# Fitting an antibody to the helical face of RaiA

An arginine stands out at this site on the bacterial ribosome-associated translation inhibitor RaiA, a positive charge at the end of an acidic stripe along a helix. The starting antibody Fv meets it with a salt bridge, a hydrogen bond and an aromatic ring. All structures and outcomes here come from a structural model, so treat them as plausible predictions that no experiment has checked.

Target sequence: MEIKIHSAVSINKGFEEYIKDKFDRLKKFLFDEGGAEFHIKKEGSVYISEIKIHSKSHNIFIKEEDNDINKSVEKLFDRAKEQTRKMHDKVVARNKI

Starting Fv: VH: EVQLQQSGVELVRAGSSVKMSCKASGYTFTDYRMNWVKQRPGQGLEWIGYNRPFLGDTTYNEKFKGKTTLTVDKSSNTAYMQLRSLTSEDSAVYFCARAAPGYDGIYLDYWGQGTTLTVSS VL: DIQMTQIPSSLSASLGDRVSISCRASQDIEKNLNWYQQKPDGTIKLLIYFASNLYSGVPSRFSGSGSGTDYSLTISNLEQEDIATYFCQQVLDTPYTFGGGTKLEIK

Here is the predicted structure of the unmutated complex.
């Protein structure tokens, strides 16, 4: 399961590795299927980050923004972690019944 | 205060193995990659590889893949490097160094003090 | 593997001088270049990351520049504590290779 990175701003290898590391951490709570897409753009002074995670059992879309690119991405992945954890727990609980 | 405390000087025979440690403190161990770097006397630096402690995986420089094993113990915040089939070419100072992946780059911002390995015949 | 060529291999200068160290990559590394200082006691510290960003706590007399394949570290107003060996490192692709080093001495 890989993440596709789409950027409307200039990005470097460190940024790509940062996003991949963040997504790889989410894989603990994802079943090993489907895909994810990350988008980053700047509108005025604001960095808008988005992630879509799609699979048979998951459909998650999160959008965040901040004037600081780091904070935009951090807020995005914090929410993604919370939602993937909740979805994982629901699937696990459903399968036990 | 971020600190990387490496294990002490090693004097070992050729053909044997050695395992050295790098104990991290002052930061969240699983948030940073742990790199290892070799420096032979009077020579430059060679990058060996890194672990991702959160994931437990490793990326090696192909030159070192048959020579080294990089591991981590999350419960003790310690990274380990094992060298095997030791030769005189393995005599060097070995550093651990942490790296944050970040939007502004990849860099080794804190380094251990180094572990000196001397391989004797 | 990306090769890093660092020149000069050694450098002797006077206190207060301005010196520059060159680092050339075998391919475009897109500013994915770091500079490190190794003191005579063997301790290593980060100076510059992403070609030109000064790491926190590093004196402003250190500066980095460059793009593509060609990069430099400049030390203005040389001080006694700057006696060290300096290394560049590319971090575009693994293995994250270093330059051969530049040993700086003060006359």
């Amino acid at each position: 399961m890989e993440i596709k990175i789409h950027s409307a701003v200039s990005i470097n290898k460190g940024f790509e590795e940062y996003i991949k590391d963040k997504f790889d951490r989410l894989k603990k709570f994802l079943f090993d299927e489907g895909g994810a897409e990350f988008h980053i753009k700047k509108e005025g002074s604001v960095y808008i980050s988005e992630i879509k995670i799609h699979s048979k059992s998951h459909n998650i879309f999160i959008k965040e923004e901040d004037n600081d690119i780091n904070k935009s991405v951090e807020k995005l992945f914090d929410r993604a972690k919370e939602q993937t954890r909740k979805m994982h727990d629901k699937v696990v609980a459903r399968n036990k019944i | 205060e971020v600190q990387l405390q490496q294990s002490g000087v090693e004097l070992v025979r050729a053909g044997s193995s050695v395992k050295m440690s790098c104990k991290a403190s002052g930061y969240t161990f699983t948030d940073y990659r742990m790199n290892w770097v070799k420096q032979r006397p009077g020579q430059g630096l060679e990058w060996i590889g890194y672990n991702r402690p959160f994931l437990g995986d490793t990326t090696y420089n192909e030159k070192f893949k048959g020579k080294t094993t990089l591991t981590v113990d999350k419960s003790s915040n310690t990274a380990y490097m094992q060298l095997r089939s030791l030769t005189s070419e393995d005599s060097a100072v070995y550093f651990c160094a942490r790296a944050a992946p970040g939007y502004d780059g990849i860099y080794l911002d804190y380094w251990g003090q180094g572990t000196t390995l001397t391989v004797s015949s | 593997d990306i090769q890093m060529t660092q020149i000069p291999s050694s450098l002797s200068a006077s206190l207060g001088d301005r010196v520059s160290i060159s680092c050339r990559a075998s391919q475009d590394i897109e500013k994915n270049l770091n500079w490190y200082q190794q003191k005579p006691d063997g301790t290593i510290k980060l100076l510059i990351y992403f070609a030109s960003n000064l790491y926190s706590g590093v004196p402003s007399r250190f500066s980095g520049s460059g793009s593509g394949t060609d990069y430099s570290l400049t030390i203005s107003n040389l001080e006694q504590e700057d006696i060290a060996t300096y290394f560049c490192q590319q971090v575009l692709d693994t293995p994250y290779t270093f330059g051969g080093g530049t040993k700086l001495e003060i006359k």

HC and LC mark the antibody's heavy and light chains, and residues without a chain label belong to RaiA. Numbering is sequential along each chain, with no antibody scheme applied. Each variant is compared with the reference, the best design up to that point.

## The light-chain edge and CDR-H2

With LC L92E, predicted affinity rises. The CDR-L3 leucine rests against target K13, whereas the glutamate makes a backbone hydrogen bond with it. An acidic residue probably suits the surroundings of this lysine, which already pairs with LC D93. This variant becomes the reference.

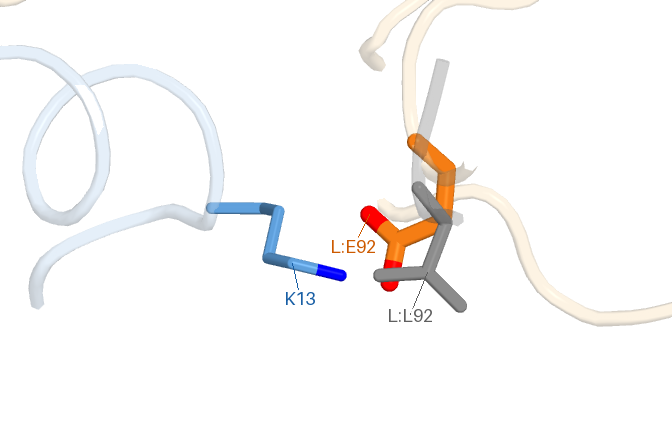
LC L92E beside target K13, with the old side chain in gray, the new one in orange and the target in blue. In every panel, a dashed line is a polar contact in that particular model; the text counts only contacts that most of the models share.

HC F54M sends computed binding sharply down. The phenylalanine lies against target R25, and the methionine variant cannot be placed reliably on RaiA. A flat ring may give the arginine a surface that a flexible thioether cannot.

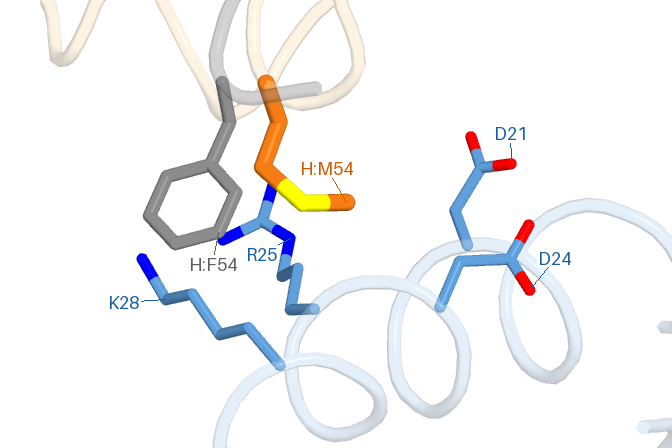
HC F54M with target D21, D24, R25 and K28.

## CDR-H3 and its neighbouring loops

For HC G105D, predicted affinity falls steeply. The glycine only grazes target N12 and G14, and with aspartate the binding mode becomes uncertain. There may be little room for a side chain here, or the loop may need glycine's backbone freedom.

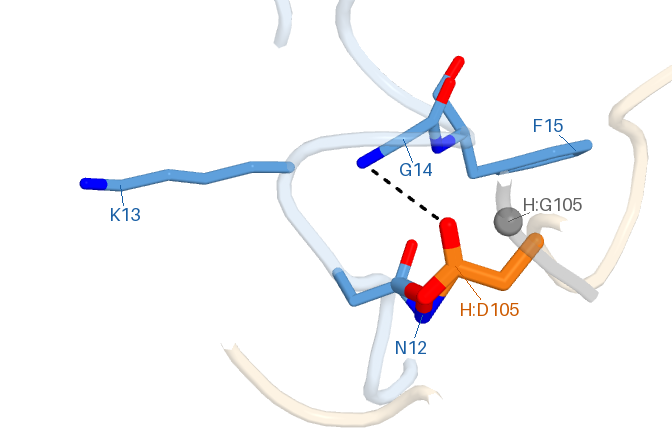
HC G105D with target N12, K13, G14 and F15.

HC P101T leaves computed binding about level. Proline sits against target Y18, while threonine just brushes G14 and Y18. The loop apparently does not depend on proline's rigidity, but threonine offers no clear gain and is not kept.

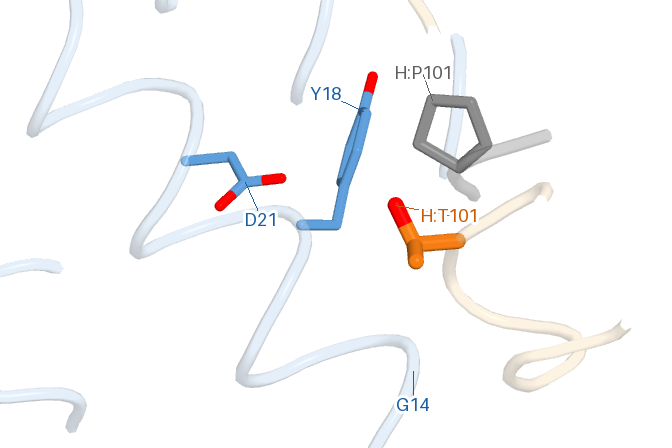
HC P101T with target G14, Y18 and D21.

Combining HC R52L/Y103W/G105S brings a large fall in predicted affinity. In the reference, HC R52 forms salt bridges with target D21 and D24. HC Y103 makes a backbone hydrogen bond with N12 and nestles against F15 and I69. The variant has no dependable placement, and the lost charge, larger ring and replaced glycine could each contribute.

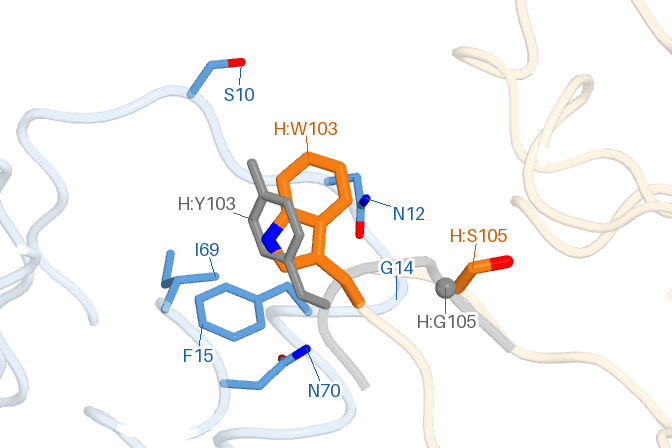
HC Y103W/G105S overlaid on the reference pose, with target S10, N12, G14, F15, I69 and N70.

Computed binding goes far down with HC Y103S, and the model no longer settles on a bound arrangement. Serine retains a hydroxyl but lacks the ring that covers target F15 and I69, which suggests that hydrophobic contact matters here.

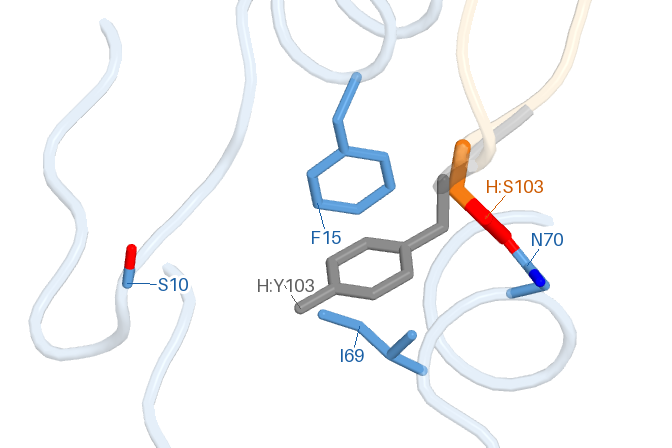
HC Y103S with target S10, F15, I69 and N70.

HC R52Y/Y103L with LC N32D lowers predicted affinity greatly. It removes the arginine facing target D21 and D24, swaps out the ring over F15 and I69, and adds a charge where LC N32 skims N12, K13 and G14. No trustworthy structure emerges to separate these effects.

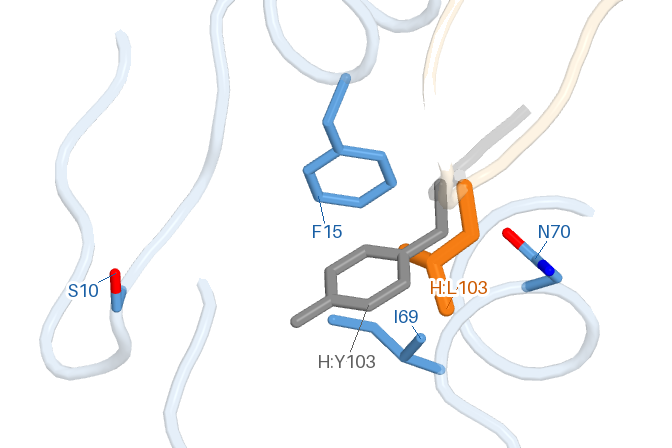
HC Y103L overlaid on the reference pose, with target S10, F15, I69 and N70.

When HC G102L/G105N is paired with LC F50L, computed binding drops heavily. HC G102 lies close to target G14, F15 and Y18, and LC F50 leans on N12. The new contacts are unresolved. Side chains on both glycine positions might crowd the loop, although losing the light-chain ring could also matter.

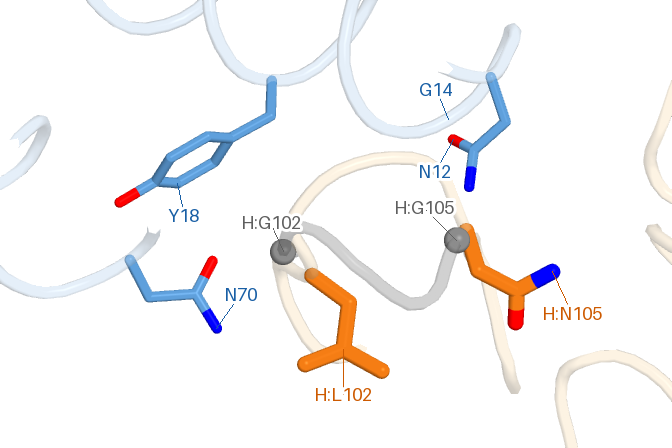
HC G102L/G105N overlaid on the reference pose, with target N12, G14, Y18 and N70.

Predicted affinity falls a long way for HC D31N/F54R/G102R, which lacks a credible bound structure. Target R25 loses both its salt-bridge partner, HC D31, and its aromatic neighbour. Added arginines might repel it or crowd CDR-H3, but no single cause is isolated.

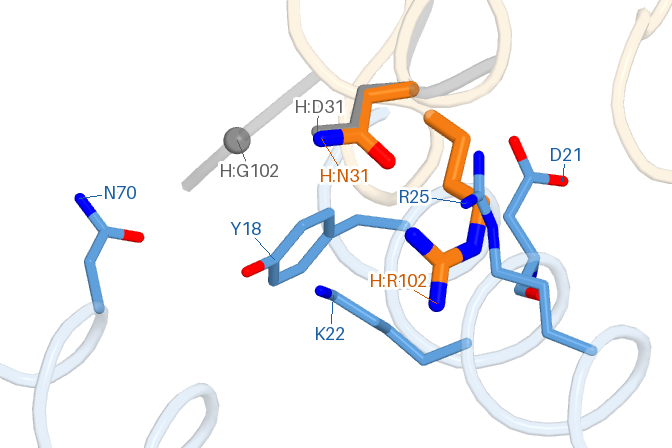
HC D31N/G102R overlaid on the reference pose, with target Y18, D21, K22, R25 and N70.

HC R52T alone takes computed binding sharply down and leaves the Fv's position in doubt. Short, neutral threonine cannot reproduce the salt bridges to target D21 and D24, so this acidic patch appears to need a long, positive side chain.

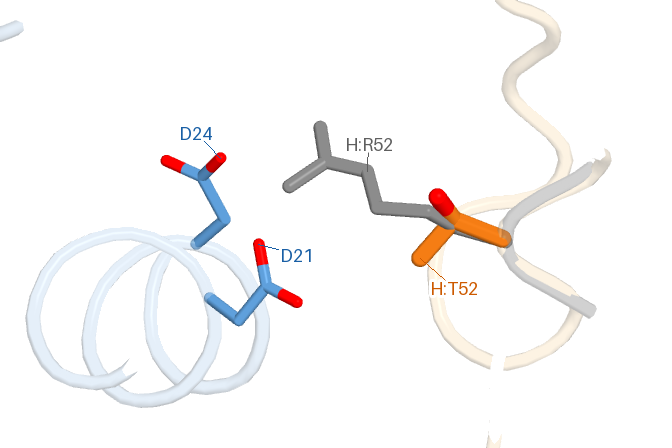
HC R52T overlaid on the reference pose, with target D21 and D24.

With HC Y103G, predicted affinity plunges and no clear binding mode remains. Glycine leaves nothing to cover target F15 and I69 and may loosen the loop. As with serine, the likely problem is lost nonpolar surface.

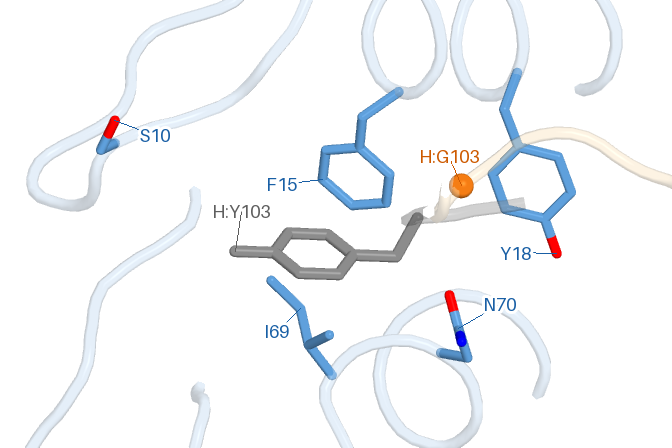
HC Y103G overlaid on the reference pose, with target S10, F15, Y18, I69 and N70.

Computed binding goes up with HC P101L. Leucine keeps proline's contact with target Y18 and also reaches E17. Its longer hydrocarbon chain probably fills space along the helix that proline and threonine leave open. The mutation joins LC L92E in the reference.

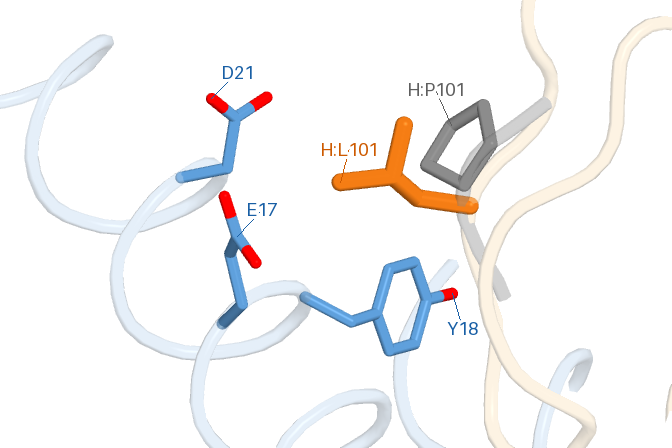
HC P101L with target E17, Y18 and D21.

## The flanks around target R25, N12 and N70

HC D31L/L55Y with LC F50W produces a large drop in predicted affinity. It removes the acid paired with target R25 and puts bulkier rings where HC L55 meets D24 and LC F50 meets N12. Lost charge pairing and crowding are both plausible, but the modelled complex is too uncertain to say.

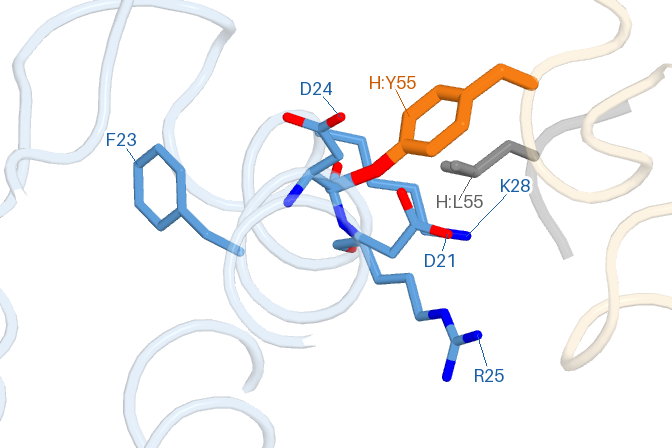
HC L55Y with target D21, F23, D24, R25 and K28.

For LC F50E, computed binding is essentially unchanged. Ring contact with target N12 gives way to a hydrogen bond. Elsewhere, HC G102 gains a main-chain hydrogen bond with F15, HC I106 reaches K13, and HC K74 no longer sits near the like-charged K28. These apparent gains may be offset by losing the ring and partly burying a charge. The reference stays as it is.

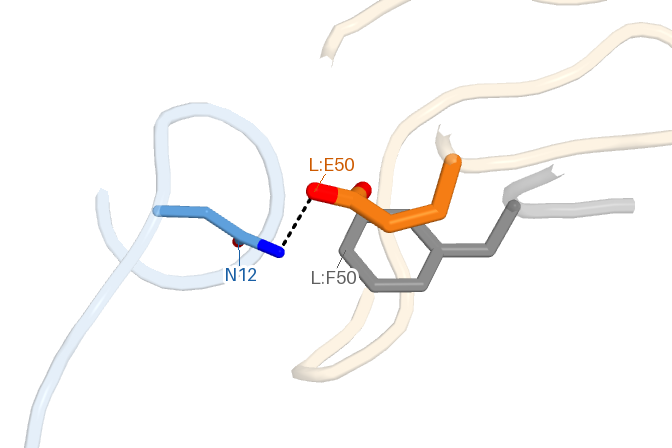
LC F50E with target N12.

HC D104E/Y107R together with LC F50E raises predicted affinity. HC D104 has no lasting target contact, but the longer glutamate hydrogen-bonds to N70. LC E50 both bonds to N12 and rests against it, while neither residue at HC 107 steadily touches RaiA. HC G102 gains main-chain hydrogen bonds with G14 and F15, HC R52 settles against D24, and the close approach of HC K74 to K28 disappears.

Since LC F50E alone is neutral, the gain seems to require at least one heavy-chain mutation. The N70 bond is an attractive explanation, but an indirect effect of HC R107 is also possible. All three mutations enter the reference.

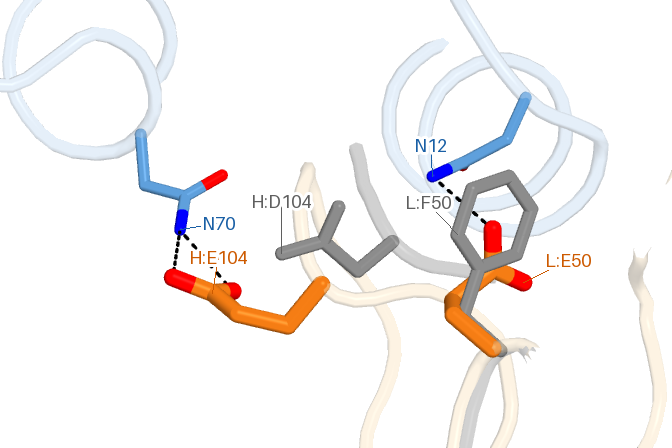
LC F50E and HC D104E with target N12 and N70, the previous binder overlaid on the new pose.

## The CDR-H3 tip and the acidic stripe

HC G105V drives computed binding far down. Valine still grazes target N12 but no longer G14. HC G102 loses its main-chain bonds to G14 and F15, and HC L101 loses contact with E17. The branched side chain seems to displace the loop, which fits the aspartate result: a position can matter greatly while making little contact itself.

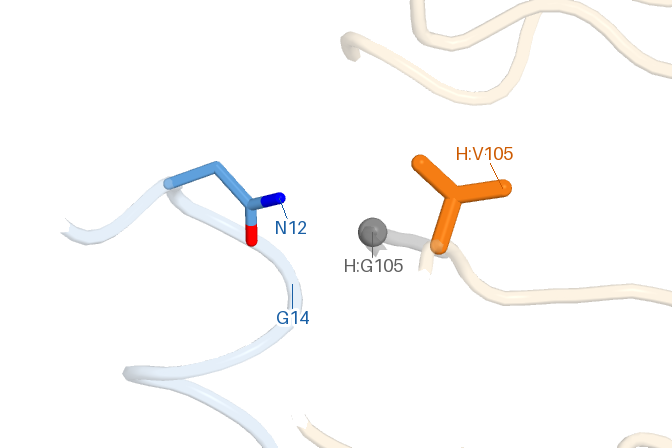
HC G105V with target N12 and G14.

With HC T30G/R52K/Y103V, predicted affinity falls. Much survives: glycine keeps the backbone hydrogen bond to target R25, lysine pairs with D21 and D24, and valine retains the contacts with N12, F15 and I69. However, HC 103 and HC E104 both lose their hydrogen bonds to N70, and the lysine lacks arginine's close fit against D24. HC D57 also comes near the like-charged D24.

New contacts of HC R33 with E17 and HC L101 with D21 apparently do not compensate. The loss cannot be assigned to one mutation, and none is kept.

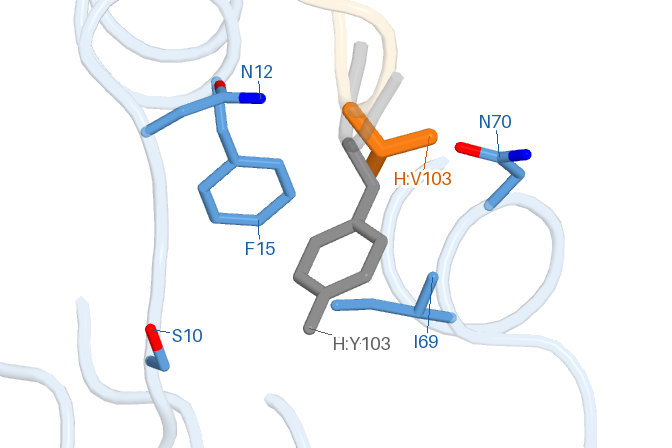
HC Y103V with target S10, N12, F15, I69 and N70.

## The whole interface

The best design carries HC P101L/D104E/Y107R and LC F50E/L92E. Its predicted affinity is far above that of the starting Fv, and its interface is modelled with confidence.

Final Fv: VH: EVQLQQSGVELVRAGSSVKMSCKASGYTFTDYRMNWVKQRPGQGLEWIGYNRPFLGDTTYNEKFKGKTTLTVDKSSNTAYMQLRSLTSEDSAVYFCARAALGYEGIRLDYWGQGTTLTVSS VL: DIQMTQIPSSLSASLGDRVSISCRASQDIEKNLNWYQQKPDGTIKLLIYEASNLYSGVPSRFSGSGSGTDYSLTISNLEQEDIATYFCQQVEDTPYTFGGGTKLEIK

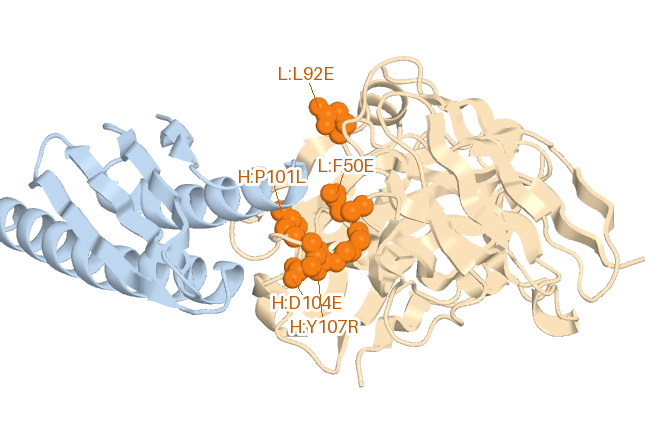
The final complex, with RaiA in pale blue, the Fv in pale orange and side chains that differ from the start as orange spheres.

Along the RaiA helix, the predictions favor complementary charges: arginines at HC 33 and HC 52 facing target E17, D21 and D24, with an acid at HC 31 and an aromatic ring at HC 54 for R25. In CDR-H3 they favor leucine at HC 101 against E17 and Y18, tyrosine at HC 103 over F15 and I69, and glycine at HC 105. Glycine at HC 102 also looks worth keeping, though it is only ever changed in combinations.

At the edges, the predictions favor glutamate at LC 92 beside K13. Glutamates at HC 104 and LC 50, facing N70 and N12, help as a set with HC R107. The changes to avoid, on these predictions, are neutralizing HC R52, removing the rings of HC F54 or HC Y103, and adding bulk at HC G105, where the loop runs close to the start of the target helix.